# A minibinder against a Halorussus DUF7344 domain-containing protein

Target sequence: MEFETAFDLLSNEYRRAVVALLDEEGSVPRDKLTARLLARGVGVSAEDDRTNRRQLRIALHHNHLPRLADAGVVTDDGEAITPTEELADLAAWLDESSHVAPTATTDLDDQLLAFYA

Starting binder, 68 residues: SNNWDSNDDIKKDFREIKRALKKAKDKKEALKVLIKFKRSVEKSKMDTDNKQLLIIFIRILIKKVAKS

Folding the sequences together gives this model.
Amino acid sequence: MEFETAFDLLSNEYRRAVVALLDEEGSVPRDKLTARLLARGVGVSAEDDRTNRRQLRIALHHNHLPRLADAGVVTDDGEAITPTEELADLAAWLDESSHVAPTATTDLDDQLLAFYA
Amino acid sequence: SNNWDSNDDIKKDFREIKRALKKAKDKKEALKVLIKFKRSVEKSKMDTDNKQLLIIFIRILIKKVAKS
């Protein structure tokens, strides 16, 4: 999977959560996906009601799942959302990102360039 | 995420970086391209969450190129 495509797909919190969920659980029934994301604390405050759940379901099924399917990351047969091998590659990007300290270190960049000079 | 989807300037930068990486003759040129891109992202007005994610992804690429 190209870097640009991987970043575009993972640039949204809901798409990151779907990728992580499917990597951990495998195929998920289509009508259970929203509830499982909510159980993981995705995109909700503790005070939110049925409106928040409905908005998440709409966003998932009308935006995020189609984008993941178009990229070949999932299949959606109307019954279940199933990860593909492309999802595993995308999940590896996500896992590596959780282990990288968010430090911008100009010294490391300069050291790499000097080493390969 | 809406800022990323509608940000034509960043998408144009991706295309330029992709072309420059294809033209890179060795690790040193590839690393220069990636480090320059990372620094440009650090200075950008991109939203903070997407900026941090992109910087992390570029660092992962830098590590992969350095190891190859």
């Amino acid at each position: 999977m190209e870097f640009e495509t991987a970043f575009d797909l993972l640039s949204n919190e809901y798409r990151r959560a779907v990728v992580a969920l499917l990597d951990e659980e495998g195929s998920v029934p289509r009508d259970k996906l929203t509830a499982r994301l909510l159980a993981r604390g995705v995109g909700v405050s503790a005070e939110d009601d049925r409106t928040n759940r409905r908005q998440l379901r709409i966003a998932l099924h009308h935006n995020h799942l189609p984008r993941l399917a178009d990229a070949g990351v999932v299949t959606d047969d109307g019954e279940a959302i199933t990860p593909t091998e492309e999802l595993a590659d995308l999940a590896a990007w996500l896992d590596e990102s959780s282990h990288v300290a968010p430090t911008a270190t100009t010294d490391l960049d300069d050291q790499l360039l000097a080493f390969y000079a | 995420s809406n800022n990323w989807d509608s940000n034509d300037d960043i998408k144009k930068d991706f295309r330029e970086i992709k072309r420059a990486l294809k033209k890179a003759k060795d690790k040193k040129e590839a690393l220069k391209v990636l480090i320059k891109f990372k620094r440009s992202v650090e200075k950008s007005k991109m939203d903070t969450d997407n900026k941090q994610l992109l910087i992390i992804f570029i660092r992962i690429l830098i590590k992969k190129v350095a190891k190859s």

The site was largely helical. The binder's first helix met the target's Phe3 and Glu4, and its second lay along the target's Asp109, Asp110, Leu113 and Tyr116. Its third crossed a hydrophobic patch formed by the target's Phe3, Phe7, Leu10 and Trp93. All structures and binding outcomes here were computed, and none was measured. Every substitution was made in the binder.

## The third helix and the aromatic patch

Against the starting design, Ala66Lys was predicted to make a poorer binder. Ala66, at the end of the third helix, had rested on the target's Tyr116 and made a backbone hydrogen bond to it. The variant had no reliable pose, but a long, charged side chain may have fitted badly there.

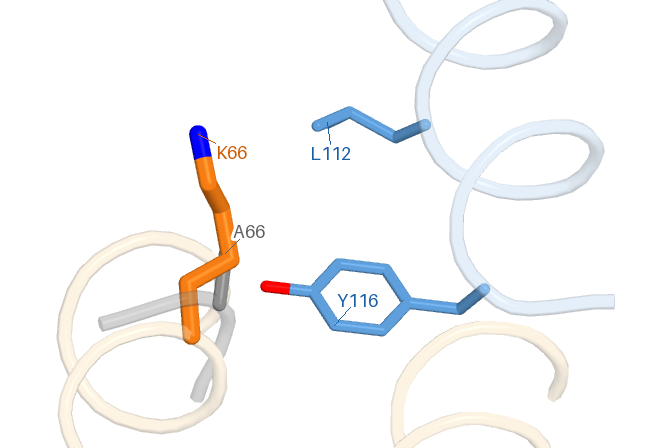
Ala66Lys beside the target's Leu112 and Tyr116, with the old side chain gray, the new one orange and target residues blue. Dashes in these pictures mark polar contacts in a single prediction; the text goes by what most predictions agree on, which may be fewer bonds.

Leu53Ile + Ile60Asn was expected to compromise binding. In the third helix, Leu53 had touched the target's Phe7, and Ile60 its Trp93, Glu96 and Ser97. The new complex was too uncertain to show which substitution mattered.

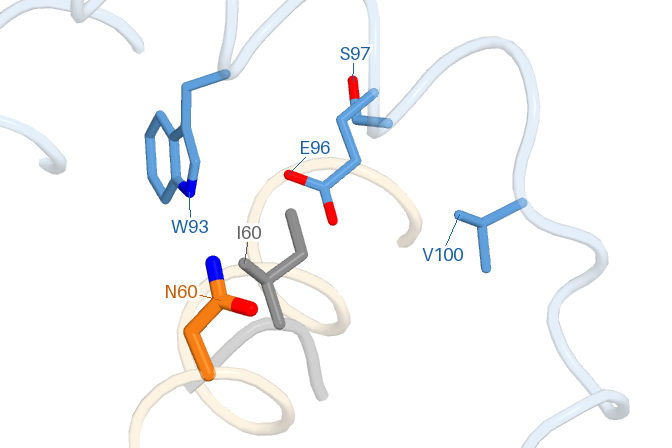
Ile60Asn near the target's Trp93, Glu96, Ser97 and Val100.

For predicted binding, Phe14Lys was highly detrimental. This first-helix ring had lain against the target's Phe3 and Glu4. No dependable pose emerged, and the likely cost was replacing aromatic packing with a flexible, charged chain.

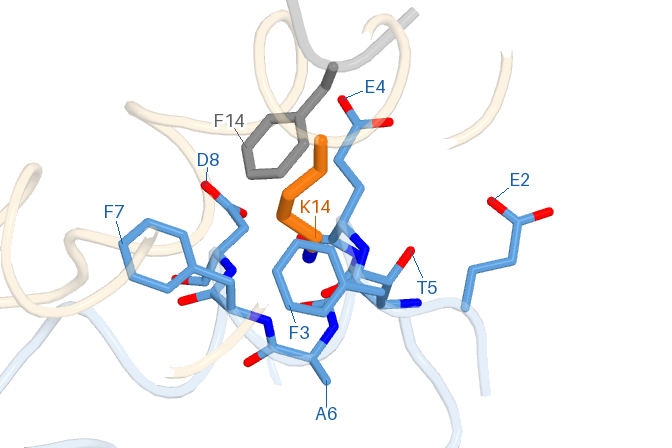
Phe14Lys, overlaid on the earlier pose, near the target's Phe3, Glu4 and Phe7.

Ile60Asn alone came out about level with the starting design in the calculations and was not kept. Asparagine only grazed the target's Glu96. The binder shifted, its Phe57 leaving the target's Phe7 and Leu10 while its Asp49 gained a salt bridge to the target's Arg16, so gains may have offset losses.

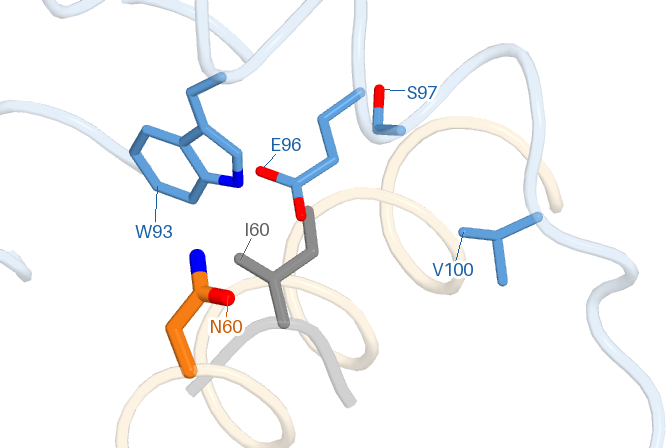
Ile60Asn with the target's Trp93, Glu96, Ser97 and Val100.

When introduced, Lys28Leu + Ile56Phe improved predicted binding and became the best design so far. In the second helix, Leu28 added the target's Tyr116 to lysine's contact with its Ala117. In the third, Phe56 kept the target's Ser97 and Val100 and also reached its Trp93 and Glu96. Both plausibly covered more surface, but the pose also moved, and neither could be credited alone.

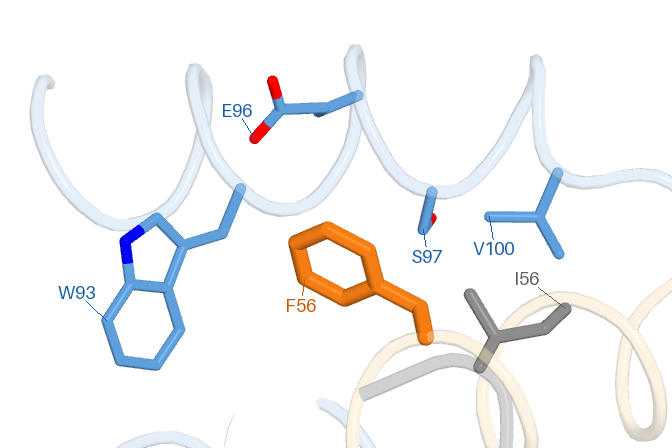
Ile56Phe beside the target's Trp93, Glu96, Ser97 and Val100.

Against this new best design, Ile35Lys + Phe57Ser was predicted to make a much poorer binder. Second-helix Ile35 had met the target's Asp109 and Leu113, while third-helix Phe57 had covered its Phe3, Phe7, Leu10 and Trp93. Two hydrophobic side chains became polar at once, which may explain why no convincing pose remained.

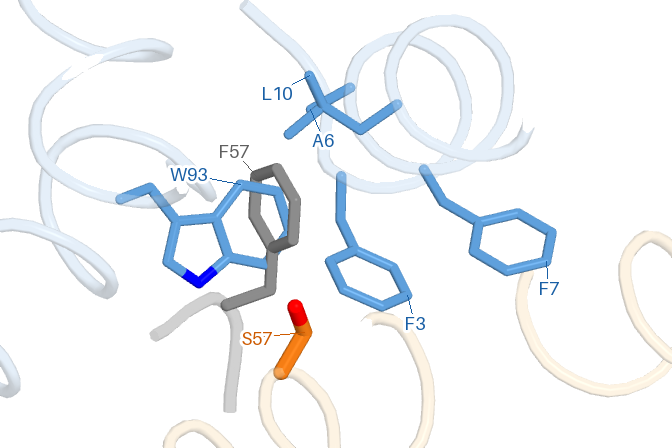
Phe57Ser among the target's Phe3, Ala6, Phe7, Leu10 and Trp93.

Leu53Ile alone was expected to improve binding greatly and was carried forward. Leucine had by now been touching the target's Leu10 and Arg16. Isoleucine kept both and added Phe7, while the binder's Phe57 gained the target's Ala6. Branching nearer the backbone apparently suited this pose, although the same substitution had been in an unfavorable pair on the starting design.

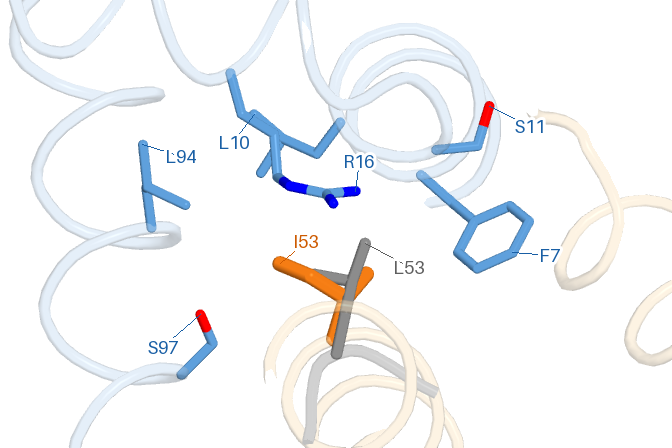
Leu53Ile near the target's Phe7, Leu10 and Arg16.

## The loop at Val100 and neighboring contacts

For computed binding, Gln52His + Leu61Phe was strongly detrimental. In the third helix, Gln52 had hydrogen-bonded to the backbone of the target's Ser98 and Val100, and Leu61 had touched its Phe3. The variant could not be placed reliably. Lost hydrogen bonds or crowding by the new rings could have been responsible.

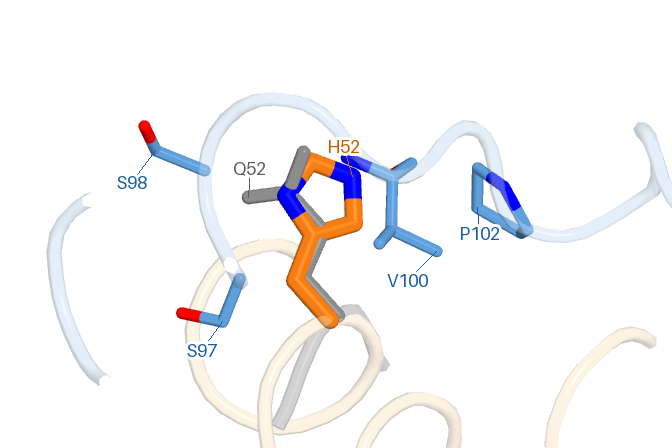
Gln52His near the target's Ser97, Ser98, Val100 and Pro102.

Gln52Ser came out behind the best design so far in the prediction. Serine made only glancing contact with the target's Ser97 and Val100, and was probably too short for glutamine's hydrogen bonds. The binder's Arg39 also lost its salt bridge to the target's Asp109.

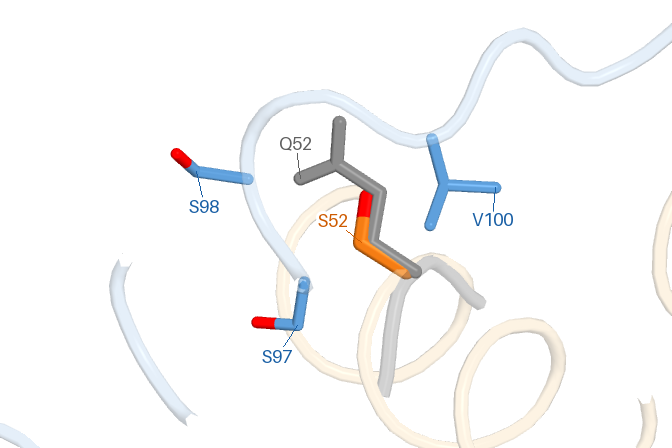
Gln52Ser beside the target's Ser97, Ser98 and Val100.

Phe56Tyr + Ala66Leu severely impaired modelled binding. Tyrosine kept the ring's partners, and leucine touched the target's Leu112 and Tyr116 but lacked alanine's backbone hydrogen bond. The pose shifted, and the binder's Trp4 lost packing. As with lysine earlier, bulk at position 66 may have been unwelcome, though tyrosine's hydroxyl could also have contributed.

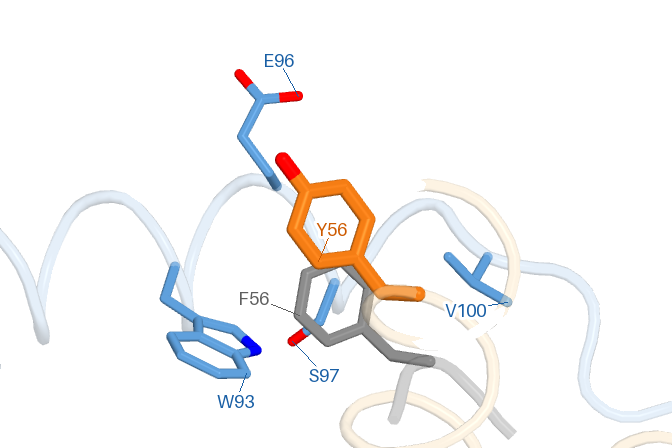
Phe56Tyr against the target's Trp93, Glu96, Ser97 and Val100.

## Phe3, Phe7 and the helices around them

Against the best design so far, Phe14Lys was again predicted to make a much poorer binder. The ring now lay on the target's Phe3 and Phe7, and lysine once more left the pose unresolved. A charge probably suited this aromatic surface badly.

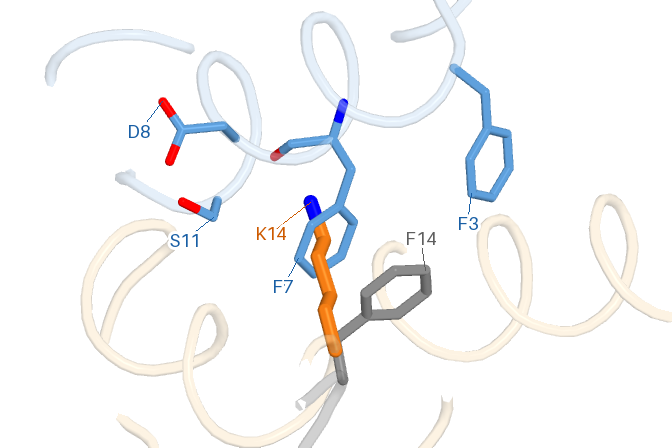
Phe14Lys, overlaid on the earlier pose, near the target's Phe3 and Phe7.

Arg39Asn + Phe57Trp was expected to compromise binding badly. Second-helix Arg39 had formed salt bridges with the target's Asp109 and Asp110, which neutral asparagine could not replace. Tryptophan may also have been too large for Phe57's place in the patch. Without a trustworthy pose, the causes could not be separated.

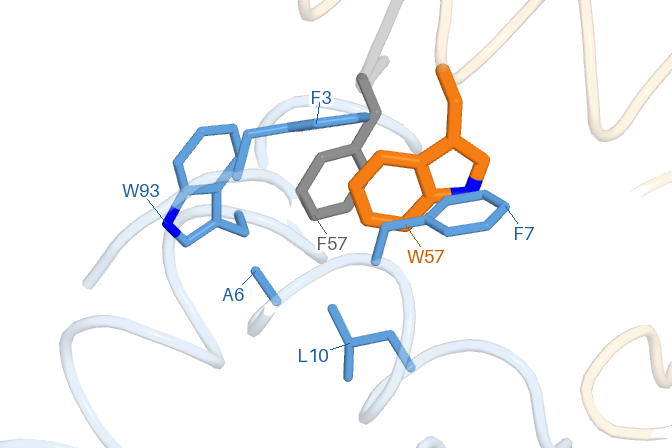
Phe57Trp among the target's Phe3, Ala6, Phe7, Leu10 and Trp93.

For predicted binding, Ile10Met + Phe14Trp was beneficial, and both were retained. These first-helix positions kept their partners: the target's Phe7 and Ser11 for methionine, and its Phe3 and Phe7 for tryptophan. A broader ring or a more flexible neighbor may have fitted better, but the contacts did not explain the gain.

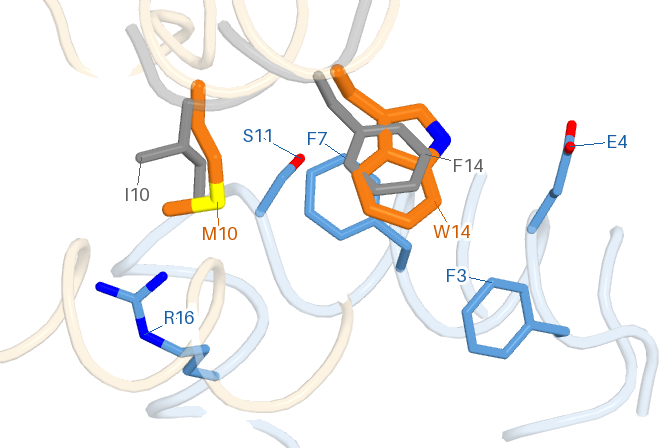
Phe14Trp and Ile10Met near the target's Phe3, Glu4, Phe7 and Ser11.

Ile17Ala came out far behind the best design so far in the calculations. Neither residue made steady contact with the target, yet the pose shifted and the binder's Met10 left the target's Phe7 and Ser11. Isoleucine may have braced the first helix within the binder's own fold.

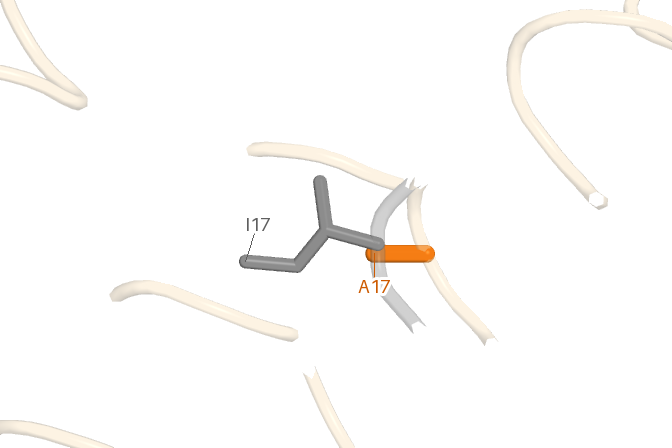
Ile17Ala, with the old binder overlaid on the new pose and no target residue close enough to draw.

## The polar edges

When introduced, Asn7Glu improved predicted binding and was carried forward. This first-helix asparagine had simply touched the target's Asn12. Glutamate hydrogen-bonded to that residue, packed against the target's Ser11 and formed salt bridges with its Arg15 and Arg67. Those positive charges apparently outweighed repulsion from the target's nearby Asp8.

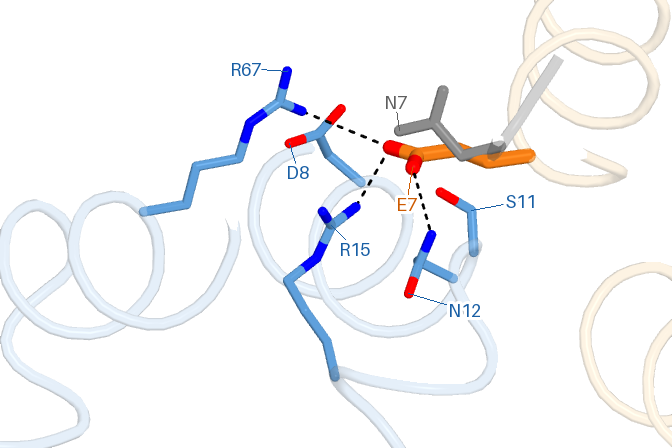
Asn7Glu among the target's Asp8, Ser11, Asn12, Arg15 and Arg67.

Against the best design so far, Lys51Arg was predicted to leave binding about unchanged and was not adopted. Both side chains at this third-helix position only brushed the target's Pro102, so exchanging one positive residue for another probably mattered little.

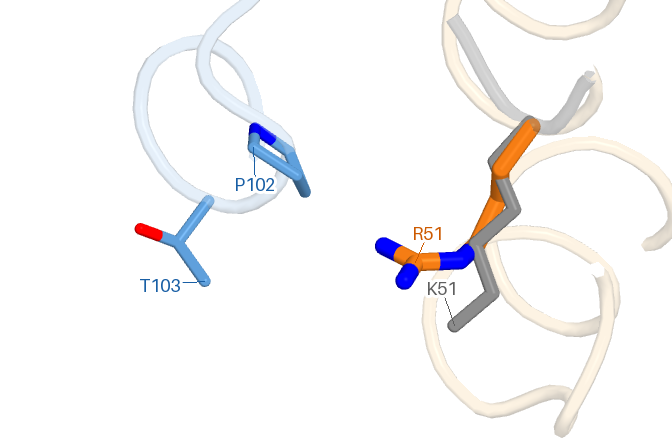
Lys51Arg near the target's Pro102 and Thr103.

Glu7Arg + Gln52Phe was expected to compromise binding heavily. Arginine gave up the salt bridges to the target's Arg15 and Arg67 and scarcely reached its Ser11 and Glu13. Phenylalanine touched the target's Pro102 but could not supply glutamine's hydrogen bonds. Either loss could have contributed.

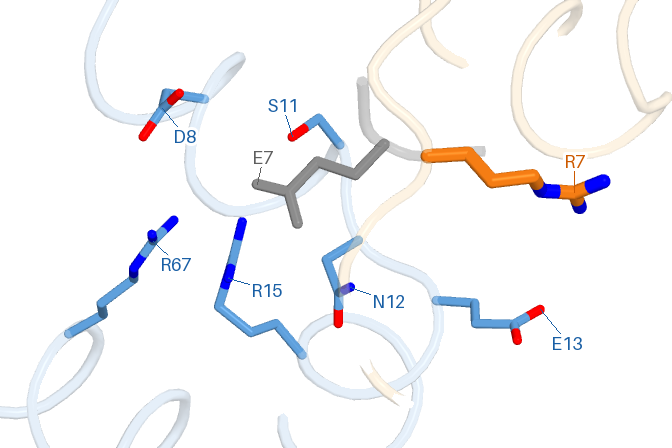
Glu7Arg near the target's Ser11, Glu13, Arg15 and Arg67.

## The hydrophobic center

For modelled binding, Leu31Met + Phe57Asp was very detrimental, and no credible pose was found. Second-helix Leu31 had rested on the target's Leu112 and Tyr116. Methionine was the milder change chemically, whereas aspartate put a charge where Phe57 had met the hydrophobic patch. That made aspartate the likelier cause, though it was not tried alone.

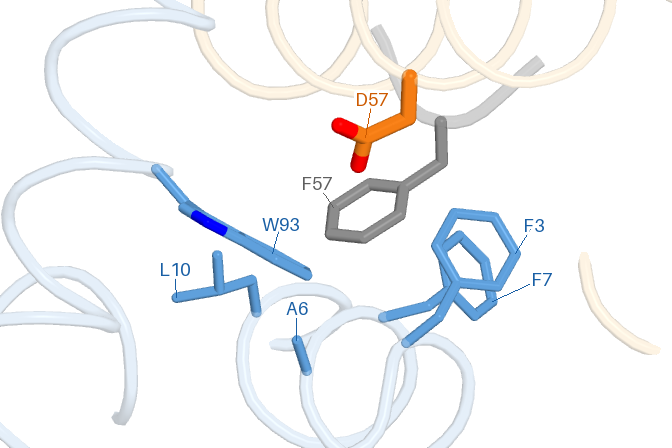
Phe57Asp, overlaid on the earlier pose, among the target's Phe3, Ala6, Phe7, Leu10 and Trp93.

Ile53Met + Ile55Val came out behind the best design so far in the prediction. In the third helix, methionine reached the target's Leu94 and Ser97 but lost its Phe7, which leucine had also missed just before isoleucine replaced it. The shorter valine kept the target's Val100 but lost its Pro102. Either gap may have loosened the fit.

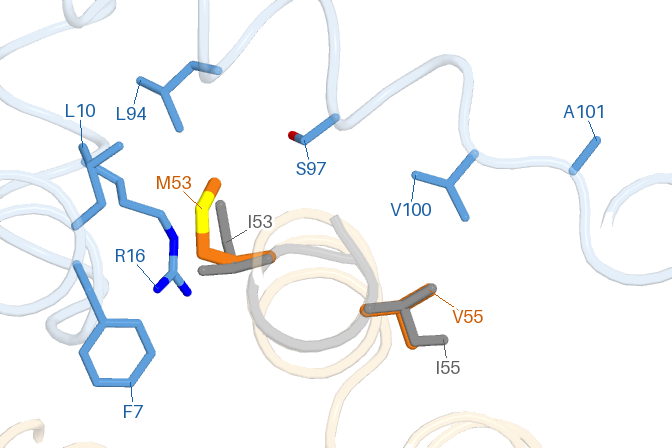
Ile53Met and Ile55Val near the target's Phe7, Leu10, Arg16 and Val100.

## What the target wants from a binder

The best design overall carried Asn7Glu + Ile10Met + Phe14Trp + Lys28Leu + Leu53Ile + Ile56Phe. It had a confidently modelled interface and was predicted to bind far better than the starting design.

Final binder: SNNWDSEDDMKKDWREIKRALKKAKDKLEALKVLIKFKRSVEKSKMDTDNKQILIFFIRILIKKVAKS

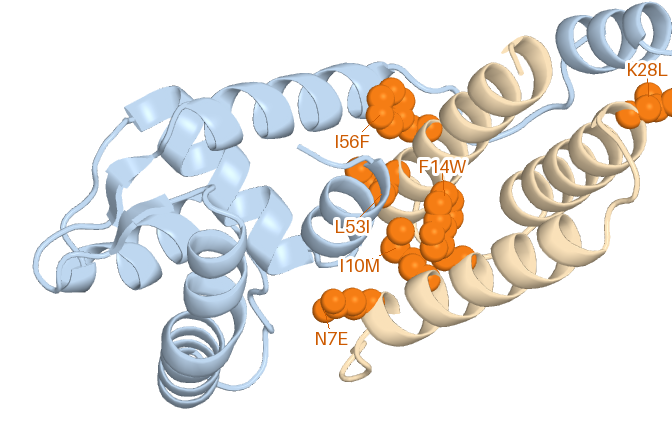
The whole final complex, with the target pale blue, the binder pale orange and side chains that differ from the start as orange spheres.

The predictions favored hydrophobic cover for the target's Phe3, Phe7, Leu10 and Trp93, supplied by an aromatic ring at binder position 14, isoleucine at 53 and phenylalanine at 57. Binder residues Met10, Leu28 and Phe56 extended that kind of packing, though each arrived in a pair. Around the edges, the predictions favored glutamate at binder position 7 for the target's Arg15 and Arg67, glutamine at 52 for the backbone of its Ser98 and Val100, and a small residue at 66 beside its Tyr116. The best design also kept the binder's Leu31 and Ile35 on the target's last helix, with Arg39 facing the target's Asp109 and Asp110.

The predictions argued against lysine at binder positions 14 or 66, shortening Gln52, and trimming Ile17 despite its lack of steady target contact. Every design that replaced Phe57 was computed to be far worse, although each carried a second substitution. Binder positions 51 and 60 tolerated the single substitutions tried there.